# Side-chain replacements in a minibinder against protein adenylyltransferase

Target, protein adenylyltransferase: MDPSERNKTLVSFLIKHGAKKIGLFGSVARGEERPDSDIDVLVEFSGVKSLFEMVGIELELADILEKKIDLVTEGALSPYIKDNVMKDLVVIYDEKKRGDLF

Starting minibinder: SKEELDRKVARRFLEKIPRRLGLPPLGSEKYSEKQYERIMEIVEKDAEKFDEDVLRIIMRILRQQ

Predicted complex (target, then binder):
């Protein structure tokens, strides 16, 4: 699956689960993706999701994409890595800025 | 199978907790009693949302550490 189709699938799936904003970070966002790389995803949901619910969504998404997914919210980021995550972040969906994202 | 899925969910949940707390991976080092208590607080916070089979597996893994 090419990156554009992957991103569309990822966005469509997470919107179904209430995502308001979705970004990629890490090696994928930096253009350094390898076949065995995780896809690191920062997501903001419209409601509160428990860690258990996040794991369920993440594992289903990983099955769909046939890739390792690391799905996190901003609140779950360690303070030590948060700045680096936000620096790398490539926003691929934002319900508030619908026409500006890709 | 359901059993394999439940184990996958339980293990993934337990992988994310140490990372959230800034701890080494579960099983790589022994945790102090205080570190273990912090893990249990997170598990207990979400306990009512777990499938009972998944919670049983989580508790089994933690007791074996």

Nothing was measured at the bench: all structures and effects on binding were predicted by a model.

## K16→Y/R20→L

The starting binder served as the first template, the design to beat. With K16→Y/R20→L in helix 1, computed binding fell sharply. Binder K16 had rested against target L51 and formed salt bridges with E58 and D70, whereas R20 only grazed target L51 and A76. The variant could not be placed reliably, so lost charge pairing was a plausible but unconfirmed cause.

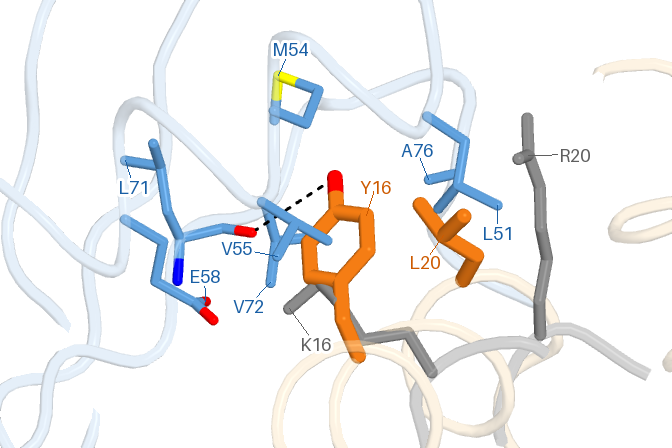
K16→Y/R20→L near target L51, E58 and A76, with old side chains in gray, new ones in orange and target residues in blue. Here and below, any dashes link polar atoms that lie close in one sampled model; the discussion ignores those that don't recur across predictions.

## R19→K

Replacing R19 with lysine in helix 1 left predicted binding essentially unchanged, and the template was retained. Either side chain formed a salt bridge with target D70, suggesting that this pairing did not require arginine. Binder V54 also gained contact with target F52, without evident benefit.

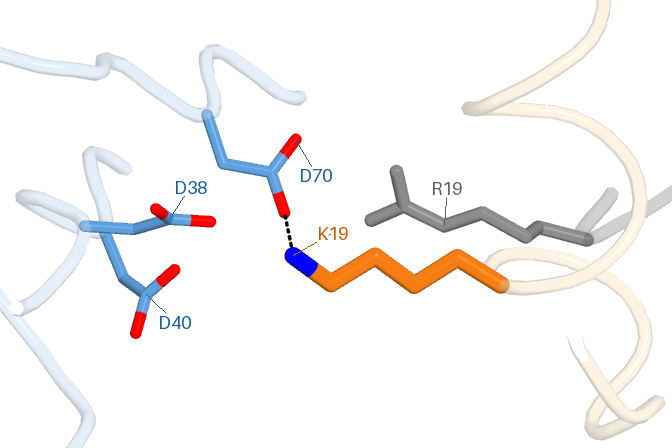
R19→K beside target D38, D40 and D70.

## L5→R/K49→F

The L5→R/K49→F variant came out ahead in the prediction and became the template. In helix 1, L5 had lacked a consistent partner, while R5 brushed target G56. In helix 2, F49 kept the lysine's contact with target S50 and added F52. Contact between aromatic rings may have helped, but the gain could not be assigned to either replacement.

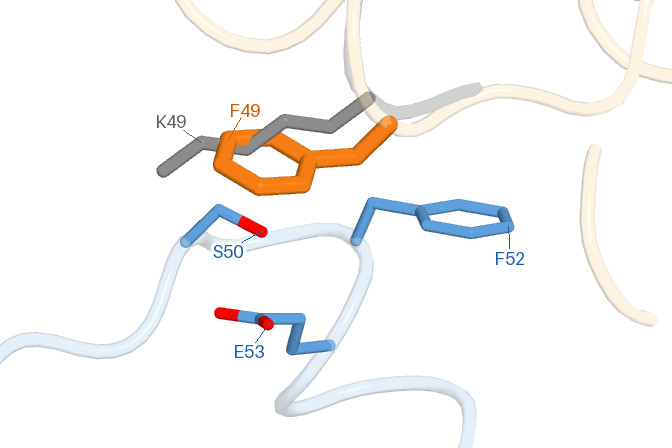
K49→F with target S50, F52 and E53.

## K16→A

The modelled interaction got weaker with K16→A, which was not kept. Alanine still touched target L51, but gave up the salt bridges to E58 and D70 and a hydrogen bond to the L71 backbone. This single replacement suggested that the lysine's charged tip contributed something that nonpolar contact alone could not supply.

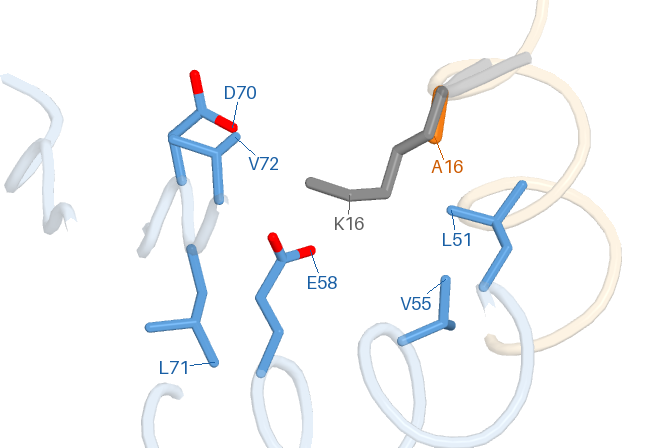
K16→A among target L51, E58, D70 and L71.

## R12→Y/F50→V

The calculation strongly disfavored R12→Y/F50→V. In the template, R12 of helix 1 lay against target V55, paired with E58 and D70, and hydrogen-bonded to the I69 backbone. F50, in the loop after helix 2, met target F52. Tyrosine lacks arginine's charge and valine has less reach than phenylalanine, but no dependable complex emerged to show which mattered.

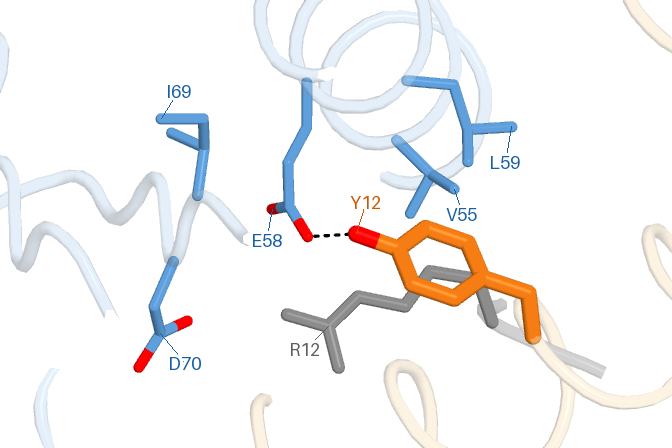
R12→Y near target V55, E58, I69 and D70.

## R12→A/F49→W

Combining R12→A with F49→W had a large negative predicted effect. The binder's position became uncertain, leaving the new contacts unknown. Alanine could not have reproduced the arginine's bridges to target E58 and D70, and tryptophan added bulk where F49 had met target S50 and F52. Loss of R12, shared with the preceding variant, was a reasonable suspect.

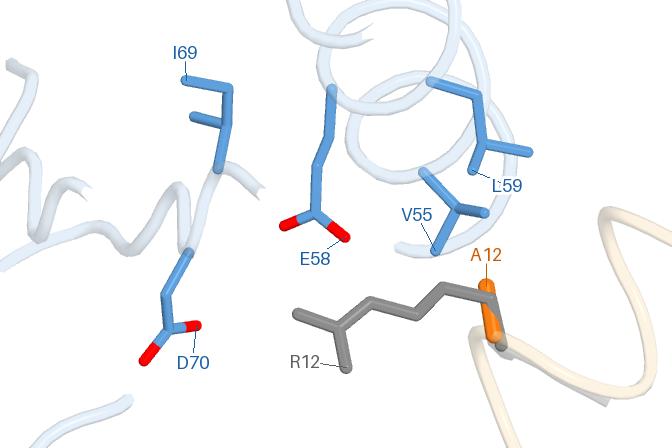
R12→A with target V55, E58, L59 and D70.

## I17→W/F50→Y

The I17→W/F50→Y variant finished far behind the template in the prediction. I17 of helix 1 had made glancing contact with target L51, and F50 had leaned on target F52. A bulky indole or an added hydroxyl might have fitted this nonpolar patch poorly, although the model offered no trustworthy arrangement in which to check.

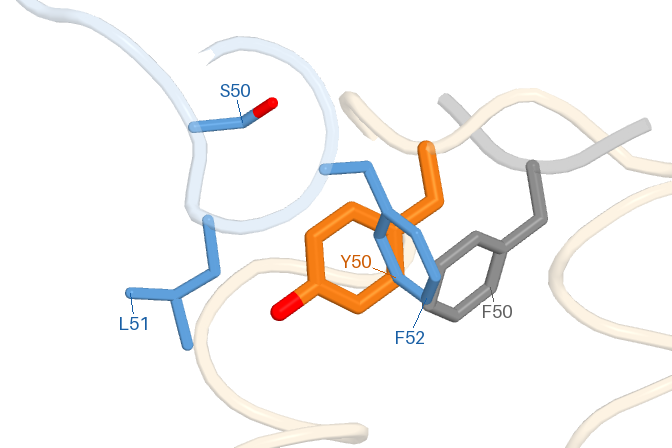
F50→Y beside target S50, L51 and F52.

## I17→V/F49→K

Computed binding went up with I17→V/F49→K, and both replacements were carried forward. The smaller V17 settled against target L51, which isoleucine had only skimmed. The restored K49 traded contacts with target S50 and F52 for a salt bridge with E53. Either closer fit or charge complementarity could have accounted for the gain.

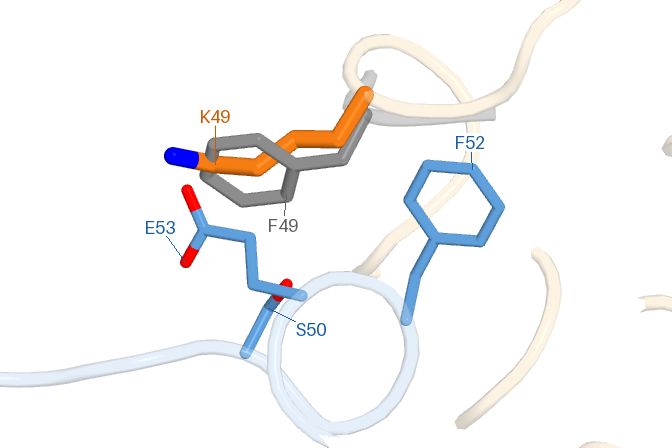
F49→K near target S50, F52 and E53.

## R5→L/K49→I

The predicted effect of R5→L/K49→I was negative, so the template stood. Binder R5, by now paired with target D63, gave way to a leucine with no lasting contact. I49 lay against target S50, F52 and E53 but could not form the lysine's salt bridge. The added packing, including binder R20 against target A76, apparently did not repay the lost ion pairs.

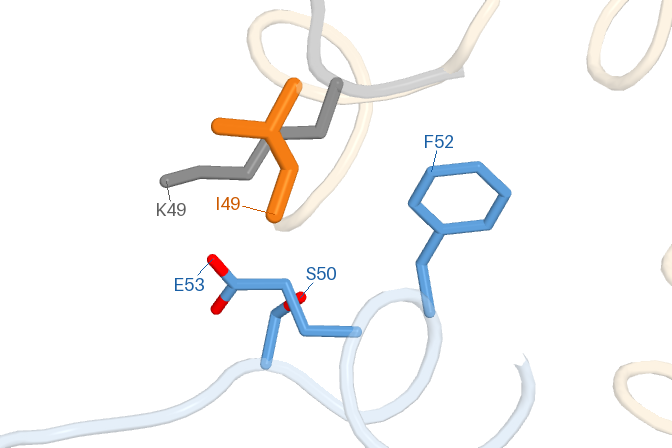
K49→I alongside target S50, F52 and E53.

## K49→L

On its own, K49→L weakened the modelled interaction and was set aside. Leucine made only marginal contact with target S50 and F52, and the bridge to E53 disappeared. With binder position 5 unchanged, this comparison gave more direct support to lysine over an aliphatic side chain next to the target glutamate.

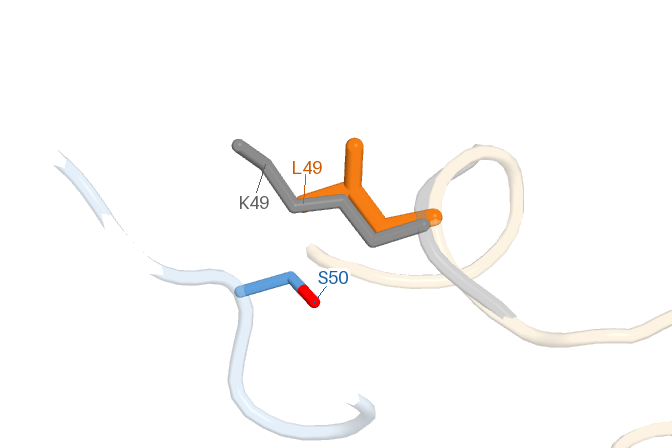
K49→L near target S50, with the old binder superimposed on the new pose.

## F50→M

With F50→M, computed binding rose sharply, and the variant became the template. Both side chains contacted target F52 from the binder's loop, while binder K8 gained a salt bridge with target D63. The unchanged partner at position 50 did not explain so large an effect. Flexible methionine may have fitted the aromatic ring more closely and let the binder seat better.

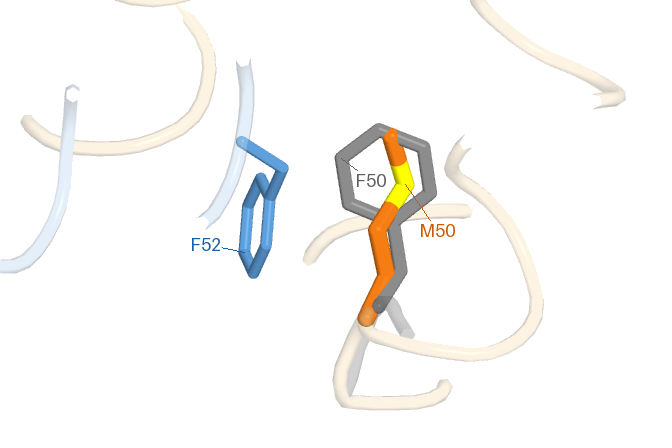
F50→M next to target F52.

## R20→F/D46→T

The modelled interaction became much weaker with R20→F/D46→T. F20 made fuller contact with target L51, and T46 in helix 2 still touched F52, but the aspartate's hydrogen bonds to the backbone of both residues vanished. Binder K8 also lost its bridge to target D63, R12 its hydrogen bond to I69, and K16 its contact with L51. Removing a backbone anchor may have unsettled the wider interface, though F20 could have contributed.

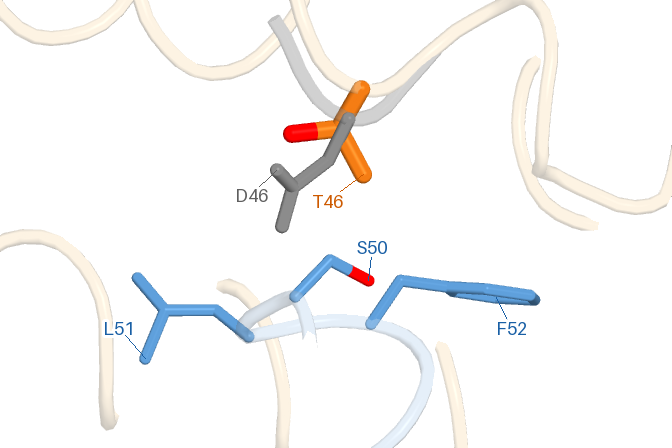
D46→T with target S50, L51 and F52.

## F13→Y/R19→E

The F13→Y/R19→E variant drew roughly level in the prediction and was not adopted. In helix 1, Y13 preserved the ring's contacts with target L51, F52 and V55. E19 put a negative charge near target D70 in place of a salt bridge, and backbone hydrogen bonds from binder R12 to target I69 and from D46 to L51 were lost. The contacts did not explain this tolerance; position 19 may have mattered little, or the replacements may have offset each other.

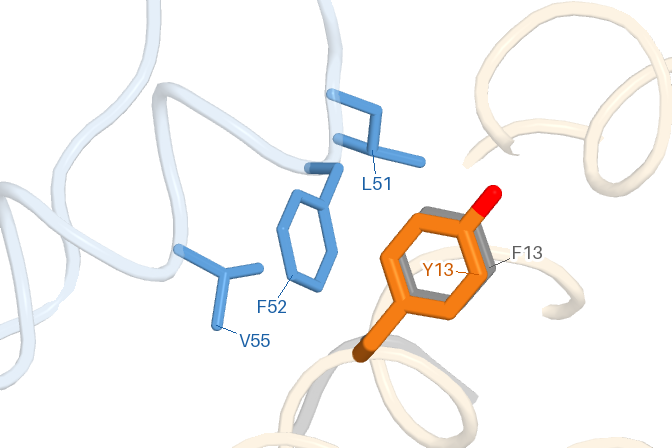
F13→Y among target L51, F52 and V55.

## K2→R/V9→F

The calculation disfavored K2→R/V9→F, both in helix 1. Neither residue at position 2 consistently reached the target. F9 retained valine's contacts with target F52 and L59 and added V55 and G56. However, binder R5 lost its bridge to target D63, K8 its contact with L59, and V54 its contact with F52, as though the larger ring had pushed other side chains away from their partners.

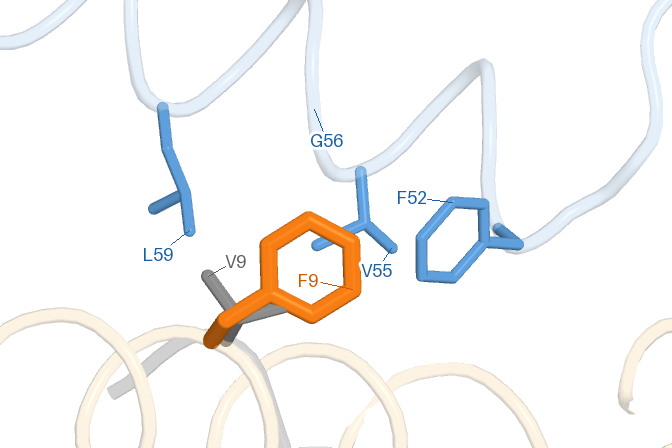
V9→F near target F52, V55, G56 and L59.

## R5→Y/R19→A

Computed binding went down with R5→Y/R19→A. Y5 merely brushed target G56 instead of pairing with D63, and A19 no longer reached D70. Binder R12 also lost its hydrogen bond to target I69. Since an earlier variant had tolerated losing both that bond and the position 19 bridge, removal of R5 seemed the likelier cause.

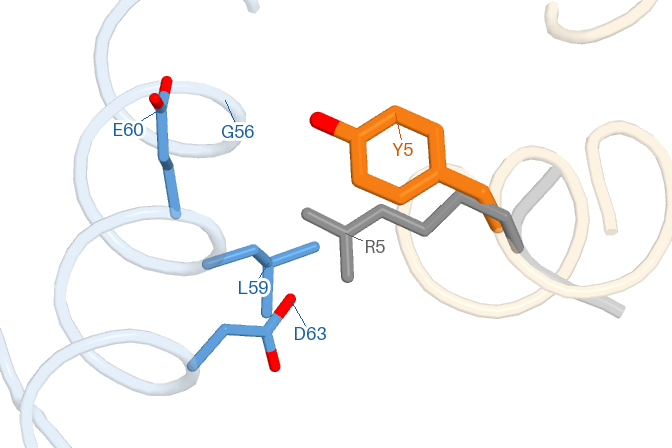
R5→Y with target G56, L59, E60 and D63.

## D46→H/K49→R

In helix 2, D46→H/K49→R had a strongly negative predicted effect. H46 touched target L51 without the aspartate's backbone hydrogen bonds, and R49, though still positive, left E53 and only grazed S50 and F52. Binder R5 and K8 lost their bridges to target D63, and K8 also parted from L59. The pattern suggested that side-chain geometry mattered here as well as charge.

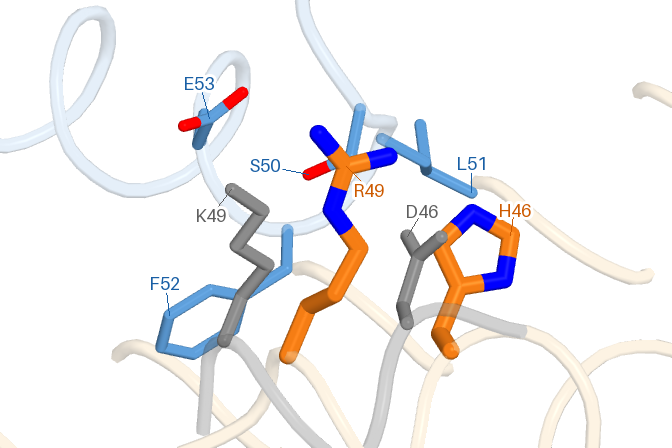
D46→H/K49→R beside target S50, L51, F52 and E53.

## F13→W/D46→A

The prediction put F13→W/D46→A far behind the template. W13 kept the contacts with target L51, F52 and V55, whereas A46 no longer engaged the target. Once again, binder R5 and K8 separated from target D63, and K8 from L59. Loss of the aspartate's backbone bonds was the common thread among the position 46 variants, although crowding by tryptophan could not be excluded.

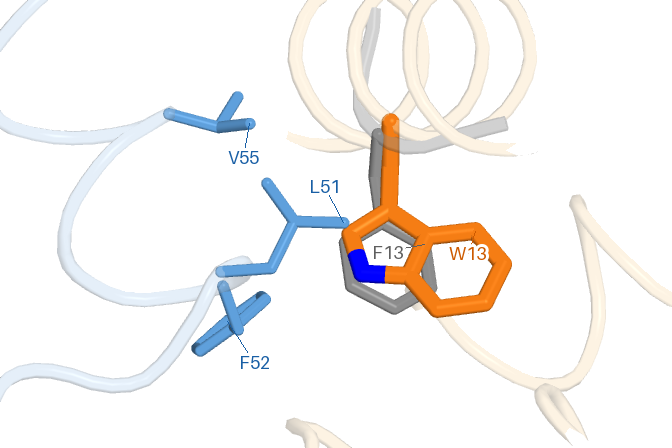
F13→W near target L51, F52 and V55.

## L5→R/I17→V/F50→M and what the target favored

The best design was the template established by F50→M. It differed from the start by L5→R/I17→V/F50→M and came out far ahead in predicted binding, with a confidently modelled interface.

Final minibinder: SKEERDRKVARRFLEKVPRRLGLPPLGSEKYSEKQYERIMEIVEKDAEKMDEDVLRIIMRILRQQ

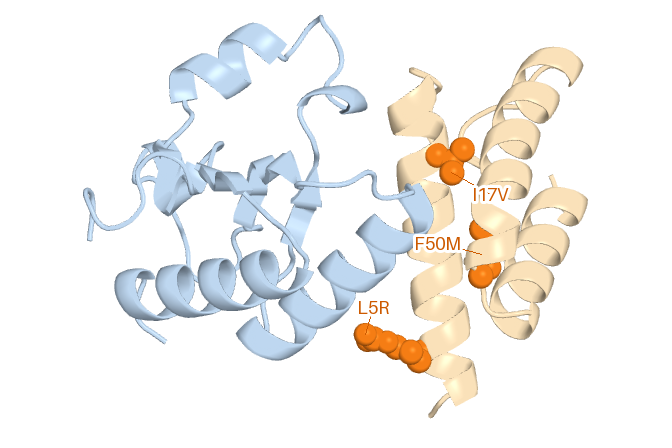
The final complex, with the target in pale blue, the binder in pale orange and side chains differing from the start as orange spheres.

The predictions favored a binder that covered target L51, F52, V55 and L59 with nonpolar side chains of suitable size: valine at binder positions 9, 17 and 54, an aromatic ring at 13, and methionine at 50, the clearest single gain. Around this patch they favored positive side chains facing the target's acids, with binder R12 and K16 at E58 and D70, R5 and K8 at D63, and K49 at E53. Hydrogen bonds to the target backbone completed the interface, from binder R12 to I69, K16 to L71, and D46 to L51 and F52. Binder position 19 appeared more permissive.

The calculations argued against trimming K16 to alanine or making K49 aliphatic. Every variant lacking R12 or D46 fell far behind, and those with large rings at 9 or 17 were also disfavored, although each carried a second replacement. Overall, the predictions favored closely fitting nonpolar contacts that left the salt bridges and backbone hydrogen bonds intact.